Side-chain swaps in a nanobody against an AlpA family phage regulatory protein

Target, an AlpA family phage regulatory protein from Enterobacterales: MKQQRKPRAKISTPYPTSGNARKRHTADFLGISDATLNRWEKAGKIPKSFELEKGLSVFDAAEIRSWVDAKKAQREGV

Starting nanobody, numbered sequentially along its chain: DVQLVESGGGLVQPGGSLRLSCAASESIASAGLLAWYRQGPGEQRELVAVITKSGFALYADSVKGRFTISRDNAKNMVYLLMSNLRPEDTAVYYCNRLSNGPWGQGTQVTVSS

Backbone model:
């Protein structure tokens, strides 16, 4: 029996201040889709993920938070 | 309480290049964002470039493609390589953590024929 796909719930746990974060948690923190995050990463617009193990990609949470702060500063400084 | 001291400015002709340096008094390996700002005559200070701890850089549109920010955490240095300089790049350049101060003395860049 096929299970109907439900919309993915937003992650409510706080995004880490340091350490590793999964792609989905990072996308949710940024308020974008997984597809958008993948597109930005491939285009070099955001700090890249790395593999801890084959098939397990993570972002450095501190780098993502720093990138957000940098984007905010760039907008204010223009 | 890191002190940042700018150097490498000078007089250069349009189209020329300069590399600015920013020496830190303490390790910057744990520092987050580091940035270059500039202030032209009678203008407000503006953000030119910012770099994350891992080396990811963002630039103001006015310098994109011409300027490169980099950091060397081992040497406690931040750099701004400026290429294809234009008269409107004339300013005092400051290095800072992405904050409102304190500011160093800066280093003067003058682009004039």
């Amino acid at each position: 029996m096929k299970q109907q796909r439900k919309p993915r719930a937003k992650i409510s746990t706080p995004y880490p201040t340091s350490g590793n974060a999964r792609k989905r948690h990072t996308a949710d923190f940024l308020g974008i889709s997984d597809a958008t995050l993948n597109r930005w990463e491939k285009a070099g617009k955001i700090p890249k993920s790395f593999e801890l193990e084959k098939g397990l990609s993570v972002f450095d949470a501190a780098e993502i938070r720093s990138w957000v702060d940098a984007k905010k500063a760039q907008r204010e400084g223009v | 309480d890191v002190q940042l001291v700018e150097s490498g400015g000078g007089l250069v002709q349009p189209g020329g290049s300069l590399r600015l340096s920013c020496a830190a008094s303490e390790s910057i390996a744990s520092a987050g964002l580091l940035a270059w700002y500039r202030q032209g005559p009678g203008e407000q200070r503006e953000l030119v470039a910012v770099i994350t701890k891992s080396g990811f850089a963002l630039y103001a549109d006015s310098v994109k493609g011409r300027f490169t920010i980099s950091r060397d955490n081992a040497k406690n240095m931040v750099y701004l390589l400026m290429s294809n300089l234009r008269p409107e790049d004339t300013a005092v350049y400051y290095c800072n953590r992405l904050s409102n101060g304190p500011w160093g003395q800066g280093t003067q860049v003058t682009v004039s024929s």

Every structure and binding outcome here is computed, and none is measured.

1. The starting nanobody is the first reference, the best design so far. Its Phe56, in CDR2, rests against the target's loop from Gly44 to Pro47 and the helix residue Trp67. If we swap Phe56 to Ile, do we lose predicted affinity? Result: Yes, it falls sharply, and no reliable bound pose emerges. A smaller, branched side chain probably cannot cover the surface that the flat ring spans.

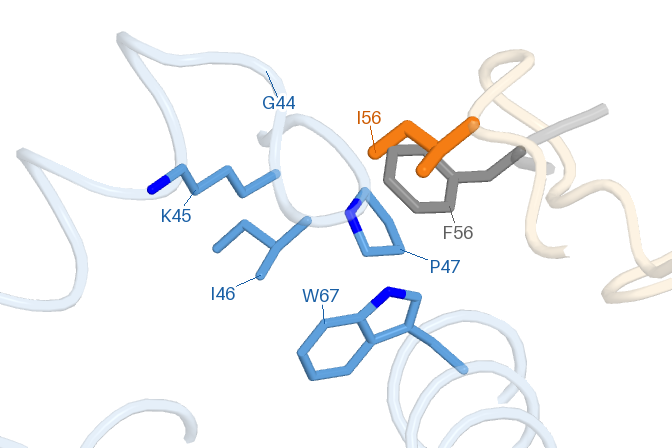
Phe56 to Ile beside target Gly44 to Pro47 and Trp67, with the old side chain gray, the new one orange and target residues blue. Dashes in these pictures mark polar contacts in a single prediction; the text goes by what most predictions agree on, which may be fewer bonds.

2. In CDR2, Ser54 hydrogen-bonds to target Glu63, and Leu58 lies against target Ala70 and Lys71. Does a candidate with Ser54 to Val and Leu58 to Asn gain or lose affinity? Result: It is predicted to lose a great deal, with no dependable pose. Valine lacks the bonding hydroxyl and asparagine puts a polar group into a nonpolar contact, so either could be responsible.

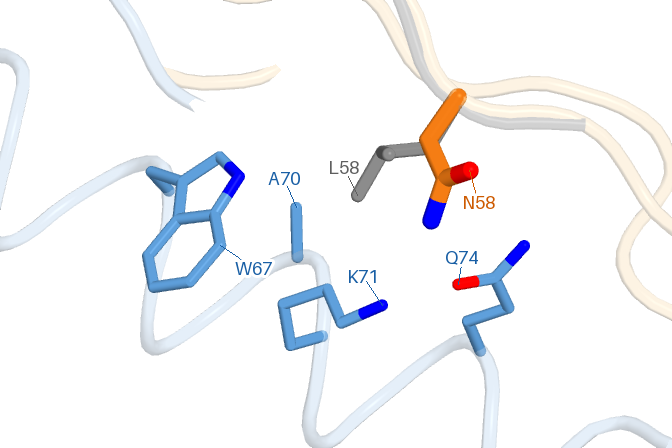
Leu58 to Asn, laid onto the earlier pose, near target Trp67, Ala70, Lys71 and Gln74.

3. Thr52, also in CDR2, touches and hydrogen-bonds to target Glu63. Is binding gained or reduced with Thr52 to Trp? Result: Reduced, in the prediction. Tryptophan reaches target Glu63, Ser66, Trp67 and Ala70, bonding to Ser66, and binder Leu58 and Leu98 pick up contacts. However, binder Leu33 loses target Asp69 and Ala70, and binder Val50 also loses Ala70. The large ring may crowd its neighbors off the helix.

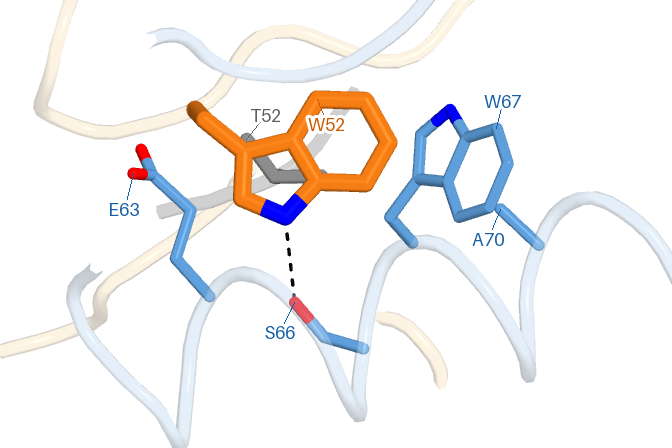
Thr52 to Trp with target Glu63, Ser66, Trp67 and Ala70.

4. The reference still has Thr52, bonded to target Glu63. True or false: Thr52 to Leu strengthens binding. Result: True, predicted binding improves, and this candidate becomes the reference. Leucine gives up the hydrogen bond but nestles against target Glu63, Ser66 and Trp67, while binder Leu33 loses touch with Asp69. A medium-sized hydrophobic side chain seems to fill this space better than threonine, without the bulk of tryptophan.

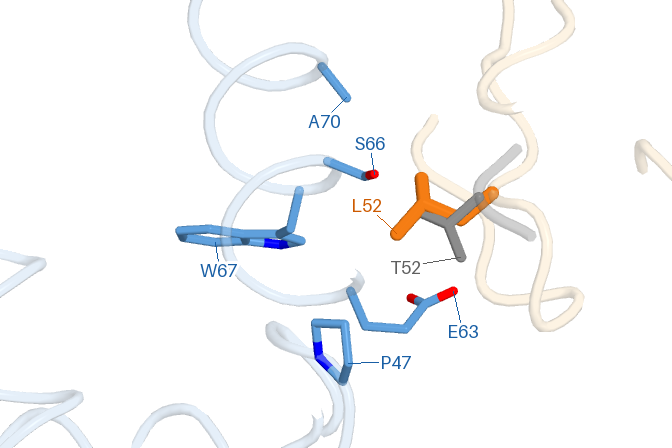
Thr52 to Leu among target Pro47, Glu63, Ser66, Trp67 and Ala70.

5. Leu33, in CDR1, now leans on target Ser66. If we swap Leu33 to Tyr, do we lose affinity? Result: No, predicted affinity is about the same, and the reference stays. Tyrosine keeps Ser66 and adds target Asp69, but the extra reach brings no evident benefit.

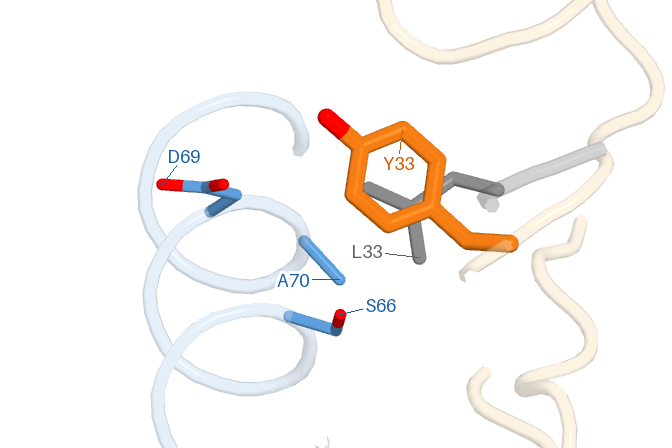
Leu33 to Tyr facing target Ser66, Asp69 and Ala70.

6. Binder Leu52 contacts target Glu63, Ser66 and Trp67, while binder Leu58 contacts Ala70 and Lys71. Does combining Leu52 to Pro with Leu58 to Pro gain or lose affinity? Result: Predicted affinity drops steeply, and the nanobody finds no convincing pose. Proline shortens both side chains, removes their backbone hydrogen-bond donors and may distort CDR2. The two effects cannot be separated.

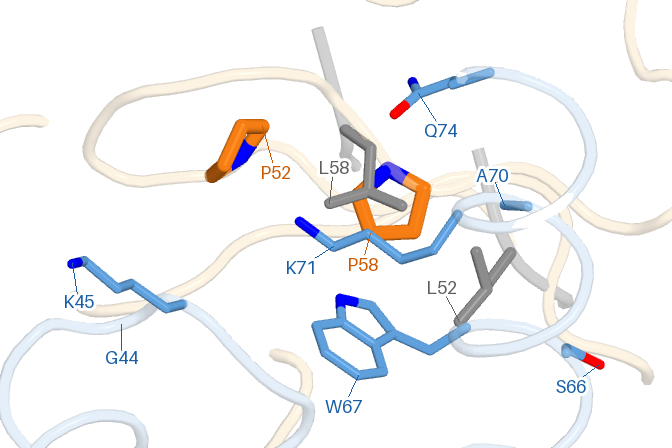
Leu52 to Pro and Leu58 to Pro, with target residues including Ser66, Trp67, Ala70 and Lys71.

7. Leu98, in CDR3, sits against target Ala73. Is binding gained or reduced with Leu98 to Val? Result: Gained, by prediction, so Val98 joins Leu52 in the reference. Valine only grazes Ala73; binder Leu33 regains target Asp69, and binder Leu52 loses Glu63. The shorter side chain may let the nanobody settle differently on the helix, though the contacts do not clearly explain the gain.

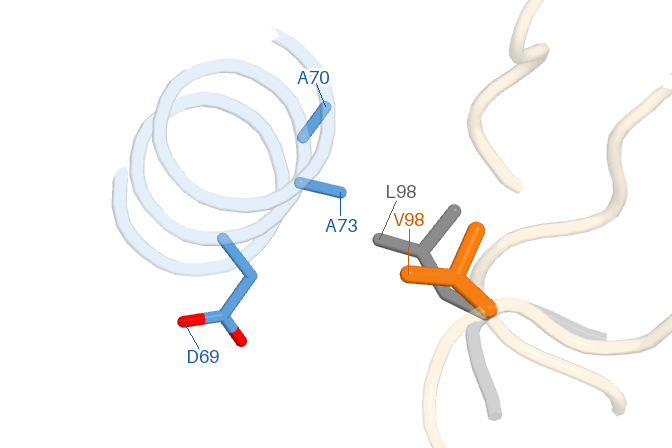
Leu98 to Val near target Asp69, Ala70 and Ala73.

8. Gly32, in CDR1, has no lasting contact with the target. True or false: Gly32 to Lys strengthens binding. Result: False; predicted binding is essentially unchanged, and glycine stays. Lysine just brushes target Ser66, and binder Leu52 recovers its contact with Glu63. The position probably lies at the rim, where a long, flexible side chain can remain in solvent.

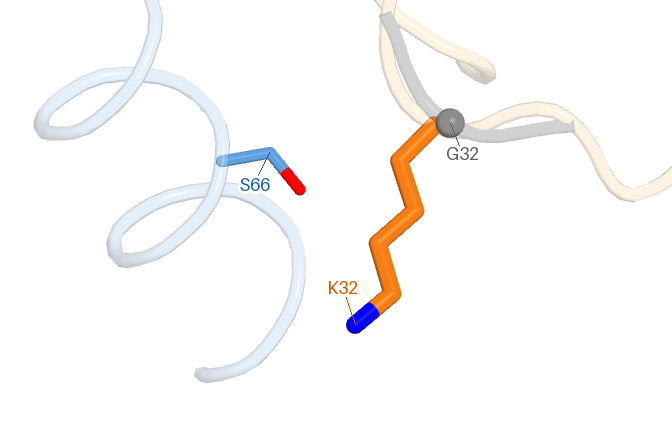
Gly32 to Lys beside target Ser66.

9. Binder Ser54 bonds to target Glu63, and binder Phe56 covers the Gly44 to Pro47 loop and Trp67. If we make Ser54 to Asn and Phe56 to Ile, do we lose affinity? Result: Yes, predicted affinity falls heavily, with no trustworthy pose. Ile56 alone did likewise in the starting design, so it may be explanation enough, and we learn little about Asn54.

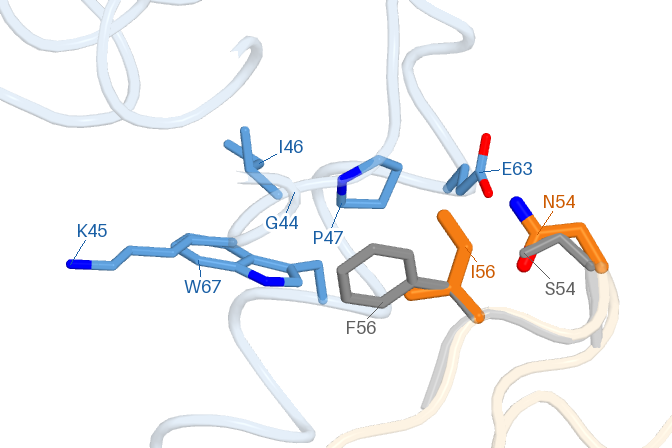
Ser54 to Asn and Phe56 to Ile, laid onto the earlier pose, with target Gly44 to Pro47, Glu63 and Trp67.

10. Binder Leu58 lies across target Ala70 and Lys71. Does the Leu58 to Ala candidate gain or lose affinity? Result: It loses much of its predicted affinity and has no well-defined pose. This single swap shows that position 58 matters in its own right. A methyl group is probably too short to reach Ala70 and the hydrocarbon stretch of Lys71.

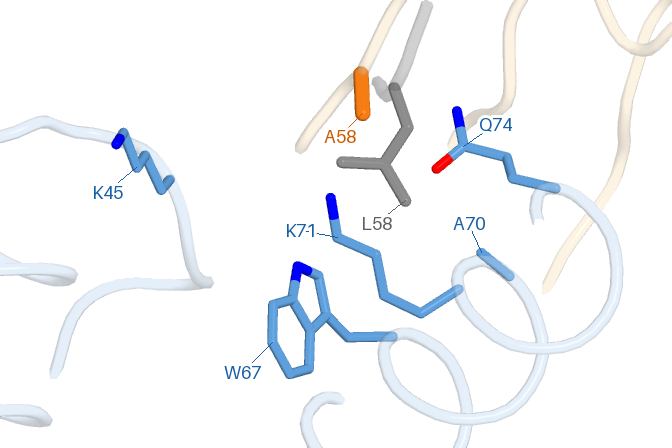
Leu58 to Ala with target Lys45, Trp67, Ala70, Lys71 and Gln74.

11. With Val98 in the reference, binder Leu33 touches target Ser66, Asp69 and Ala70. Is binding gained or reduced with Leu33 to Tyr in this setting? Result: Reduced, according to the prediction. Tyrosine holds Asp69 and Ala70 but misses Ser66, although binder Leu52 gains a contact and Ser54 a backbone hydrogen bond with target Glu63. The swap was neutral earlier, perhaps because it then replaced a leucine that was less engaged.

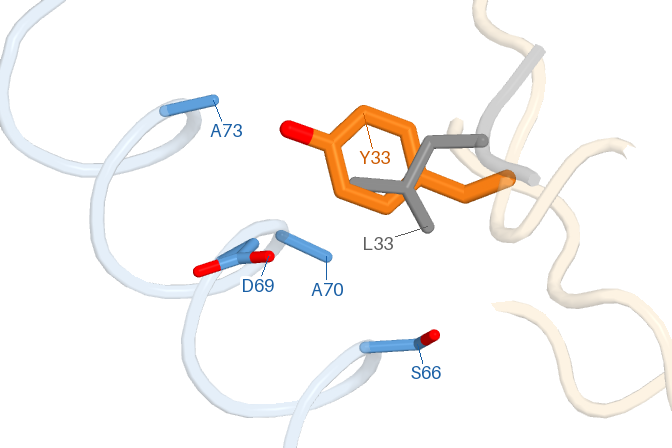
Leu33 to Tyr with target Ser66, Asp69, Ala70 and Ala73.

12. Binder Leu33 meets target Ser66, Asp69 and Ala70, and binder Leu52 meets Ser66 and Trp67. True or false: Leu33 to Phe together with Leu52 to Ile strengthens binding. Result: False; predicted binding gets much weaker. Phenylalanine trades Ser66 for target Ala73, isoleucine keeps both contacts, and framework Leu47 gains a backbone hydrogen bond with target Gly77. The ring's shift away from Ser66 echoes the previous candidate and makes it the likelier cause, but neither swap is isolated.

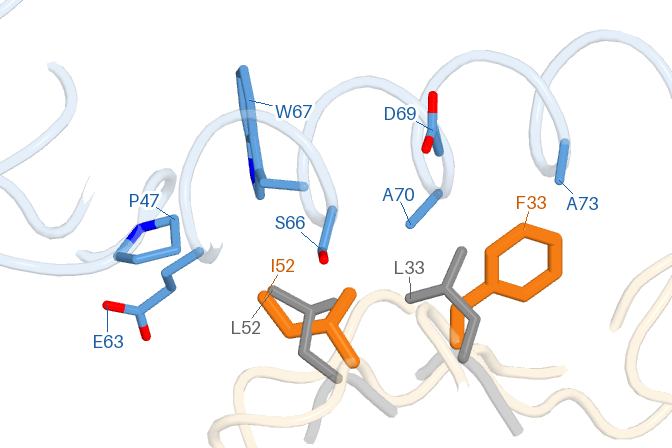
Leu33 to Phe and Leu52 to Ile, with target residues including Ser66, Trp67, Asp69, Ala70 and Ala73.

13. Binder Phe56 still spans target Gly44 to Pro47 and Trp67. If we swap Phe56 to Lys, do we lose affinity? Result: Yes, the predicted loss is large, and no credible pose remains. Like isoleucine, lysine lacks a flat aromatic face, and its charge probably suits this largely nonpolar patch poorly.

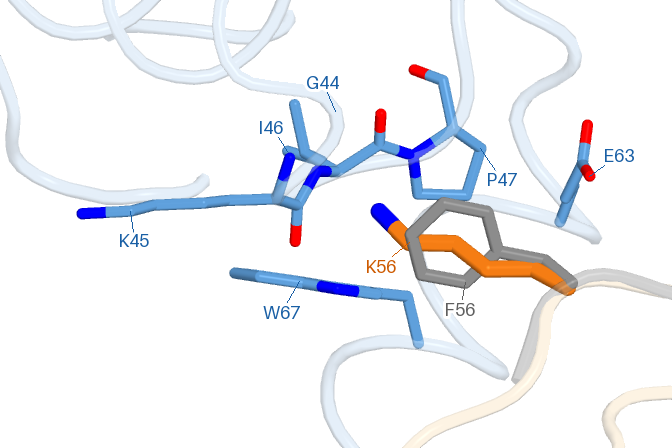
Phe56 to Lys, laid onto the earlier pose, with target Gly44 to Pro47, Glu63 and Trp67.

14. Binder Phe56 holds that same patch, and binder Leu58 holds target Ala70 and Lys71. Does pairing Phe56 to Tyr with Leu58 to Val gain or lose affinity? Result: It loses substantially in the prediction. Tyrosine stays against target Ile46, Pro47 and Trp67 and hydrogen-bonds to the backbone of Gly44, Lys45 and Ile46. Valine only skims target Trp67, Ala70, Lys71 and Gln74. Shortening position 58 could explain the loss, as with alanine, but burying tyrosine's hydroxyl may also cost something.

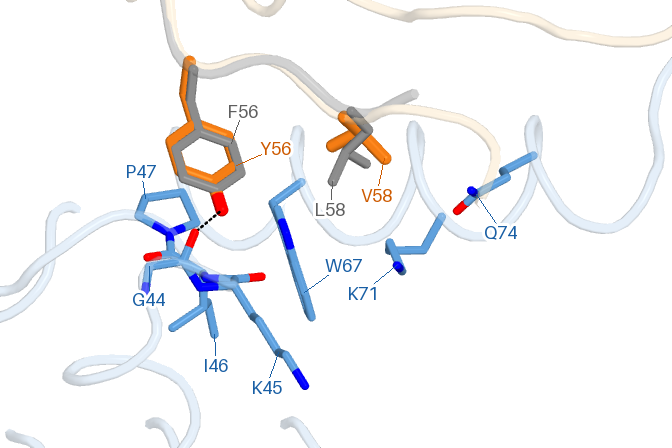
Phe56 to Tyr and Leu58 to Val, with target Gly44 to Pro47, Trp67, Lys71 and Gln74.

15. Tyr59, in CDR2, hydrogen-bonds through its backbone to target Gln74. Is binding gained or reduced with Tyr59 to Leu? Result: Neither; predicted binding is about the same, and tyrosine stays. Leucine makes the same bond, which likely needs no particular side chain.

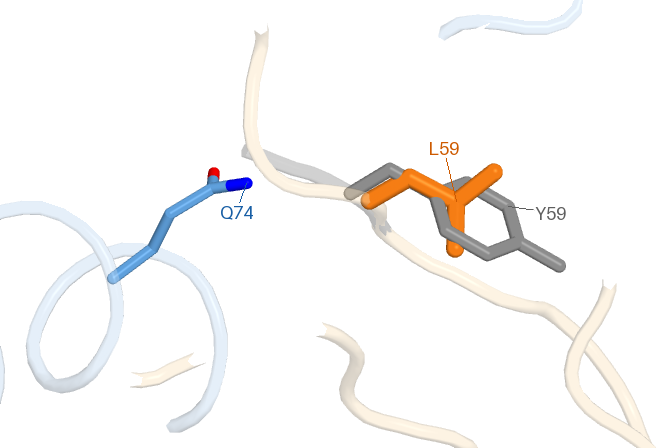
Tyr59 to Leu beside target Gln74.

16. Binder Leu52 contacts target Ser66 and Trp67, while its CDR2 neighbor Lys53 now has no consistent target contact. True or false: Leu52 to Ile with Lys53 to Glu strengthens binding. Result: True, predicted binding improves, and both swaps enter the reference. Isoleucine keeps Ser66 but lets go of Trp67, and glutamate hydrogen-bonds to Ser66. Binder Val98 closes on target Ala73, and framework Leu47 forms a backbone bond with target Gly77. A carboxylate is a natural partner for a serine hydroxyl, but neither swap alone can claim the gain.

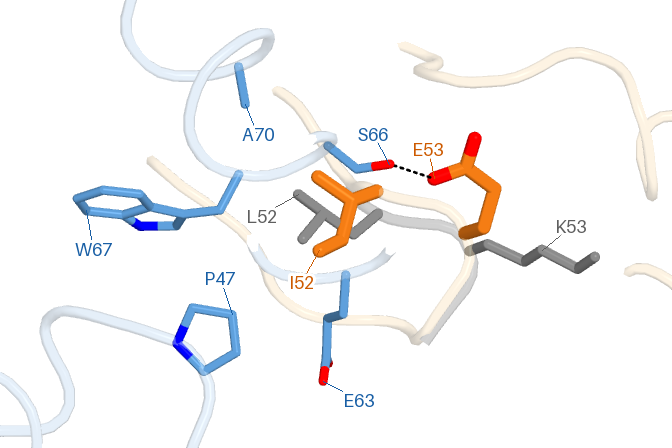
Leu52 to Ile and Lys53 to Glu, with target Pro47, Glu63, Ser66, Trp67 and Ala70.

The best design overall carries Thr52 to Ile, Lys53 to Glu and Leu98 to Val. It is predicted to bind far better than the start, with a confidently modelled interface.

Final sequence: DVQLVESGGGLVQPGGSLRLSCAASESIASAGLLAWYRQGPGEQRELVAVIIESGFALYADSVKGRFTISRDNAKNMVYLLMSNLRPEDTAVYYCNRVSNGPWGQGTQVTVSS

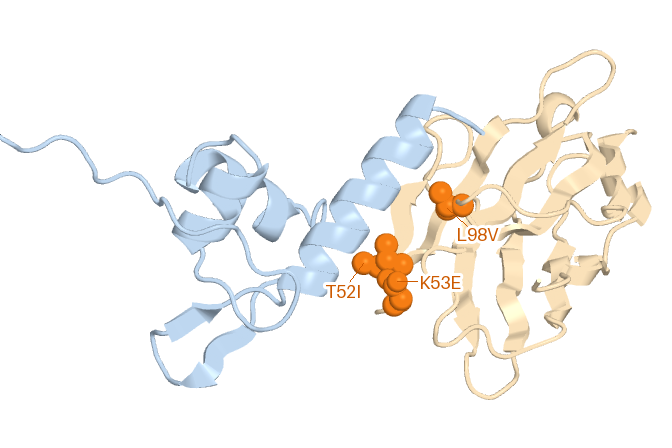
The final complex, with the target pale blue, the binder pale orange and side chains that differ from the start as orange spheres.

What does this target want from a binder? The predictions favor hydrophobic side chains of well-matched size along its helix and adjoining loop. Binder Phe56, against target Gly44 to Pro47 and Trp67, and binder Leu58, against Ala70 and Lys71, appear central: every candidate that changes either fares far worse. The predictions also favor leucine at binder position 33, leucine or isoleucine at 52, and the smaller valine at 98, facing target Ala73. Binder Val50 adds packing on target Ala70.

Polar contacts flank this core. Binder Ser54 bonds to target Glu63, and Glu53, tested only alongside Ile52, bonds to target Ser66. The backbone at binder position 59 holds target Gln74, while framework Leu47 and Tyr37 bond to the backbone of target Gly77 and Val78. Binder positions 32 and 59 tolerate the swaps tried.

The predictions discourage losing the ring at 56, shortening 58, placing tryptophan at 52 or an aromatic ring at 33, and putting prolines at 52 and 58 together. Extra contacts or hydrogen bonds do not by themselves bring better predicted binding.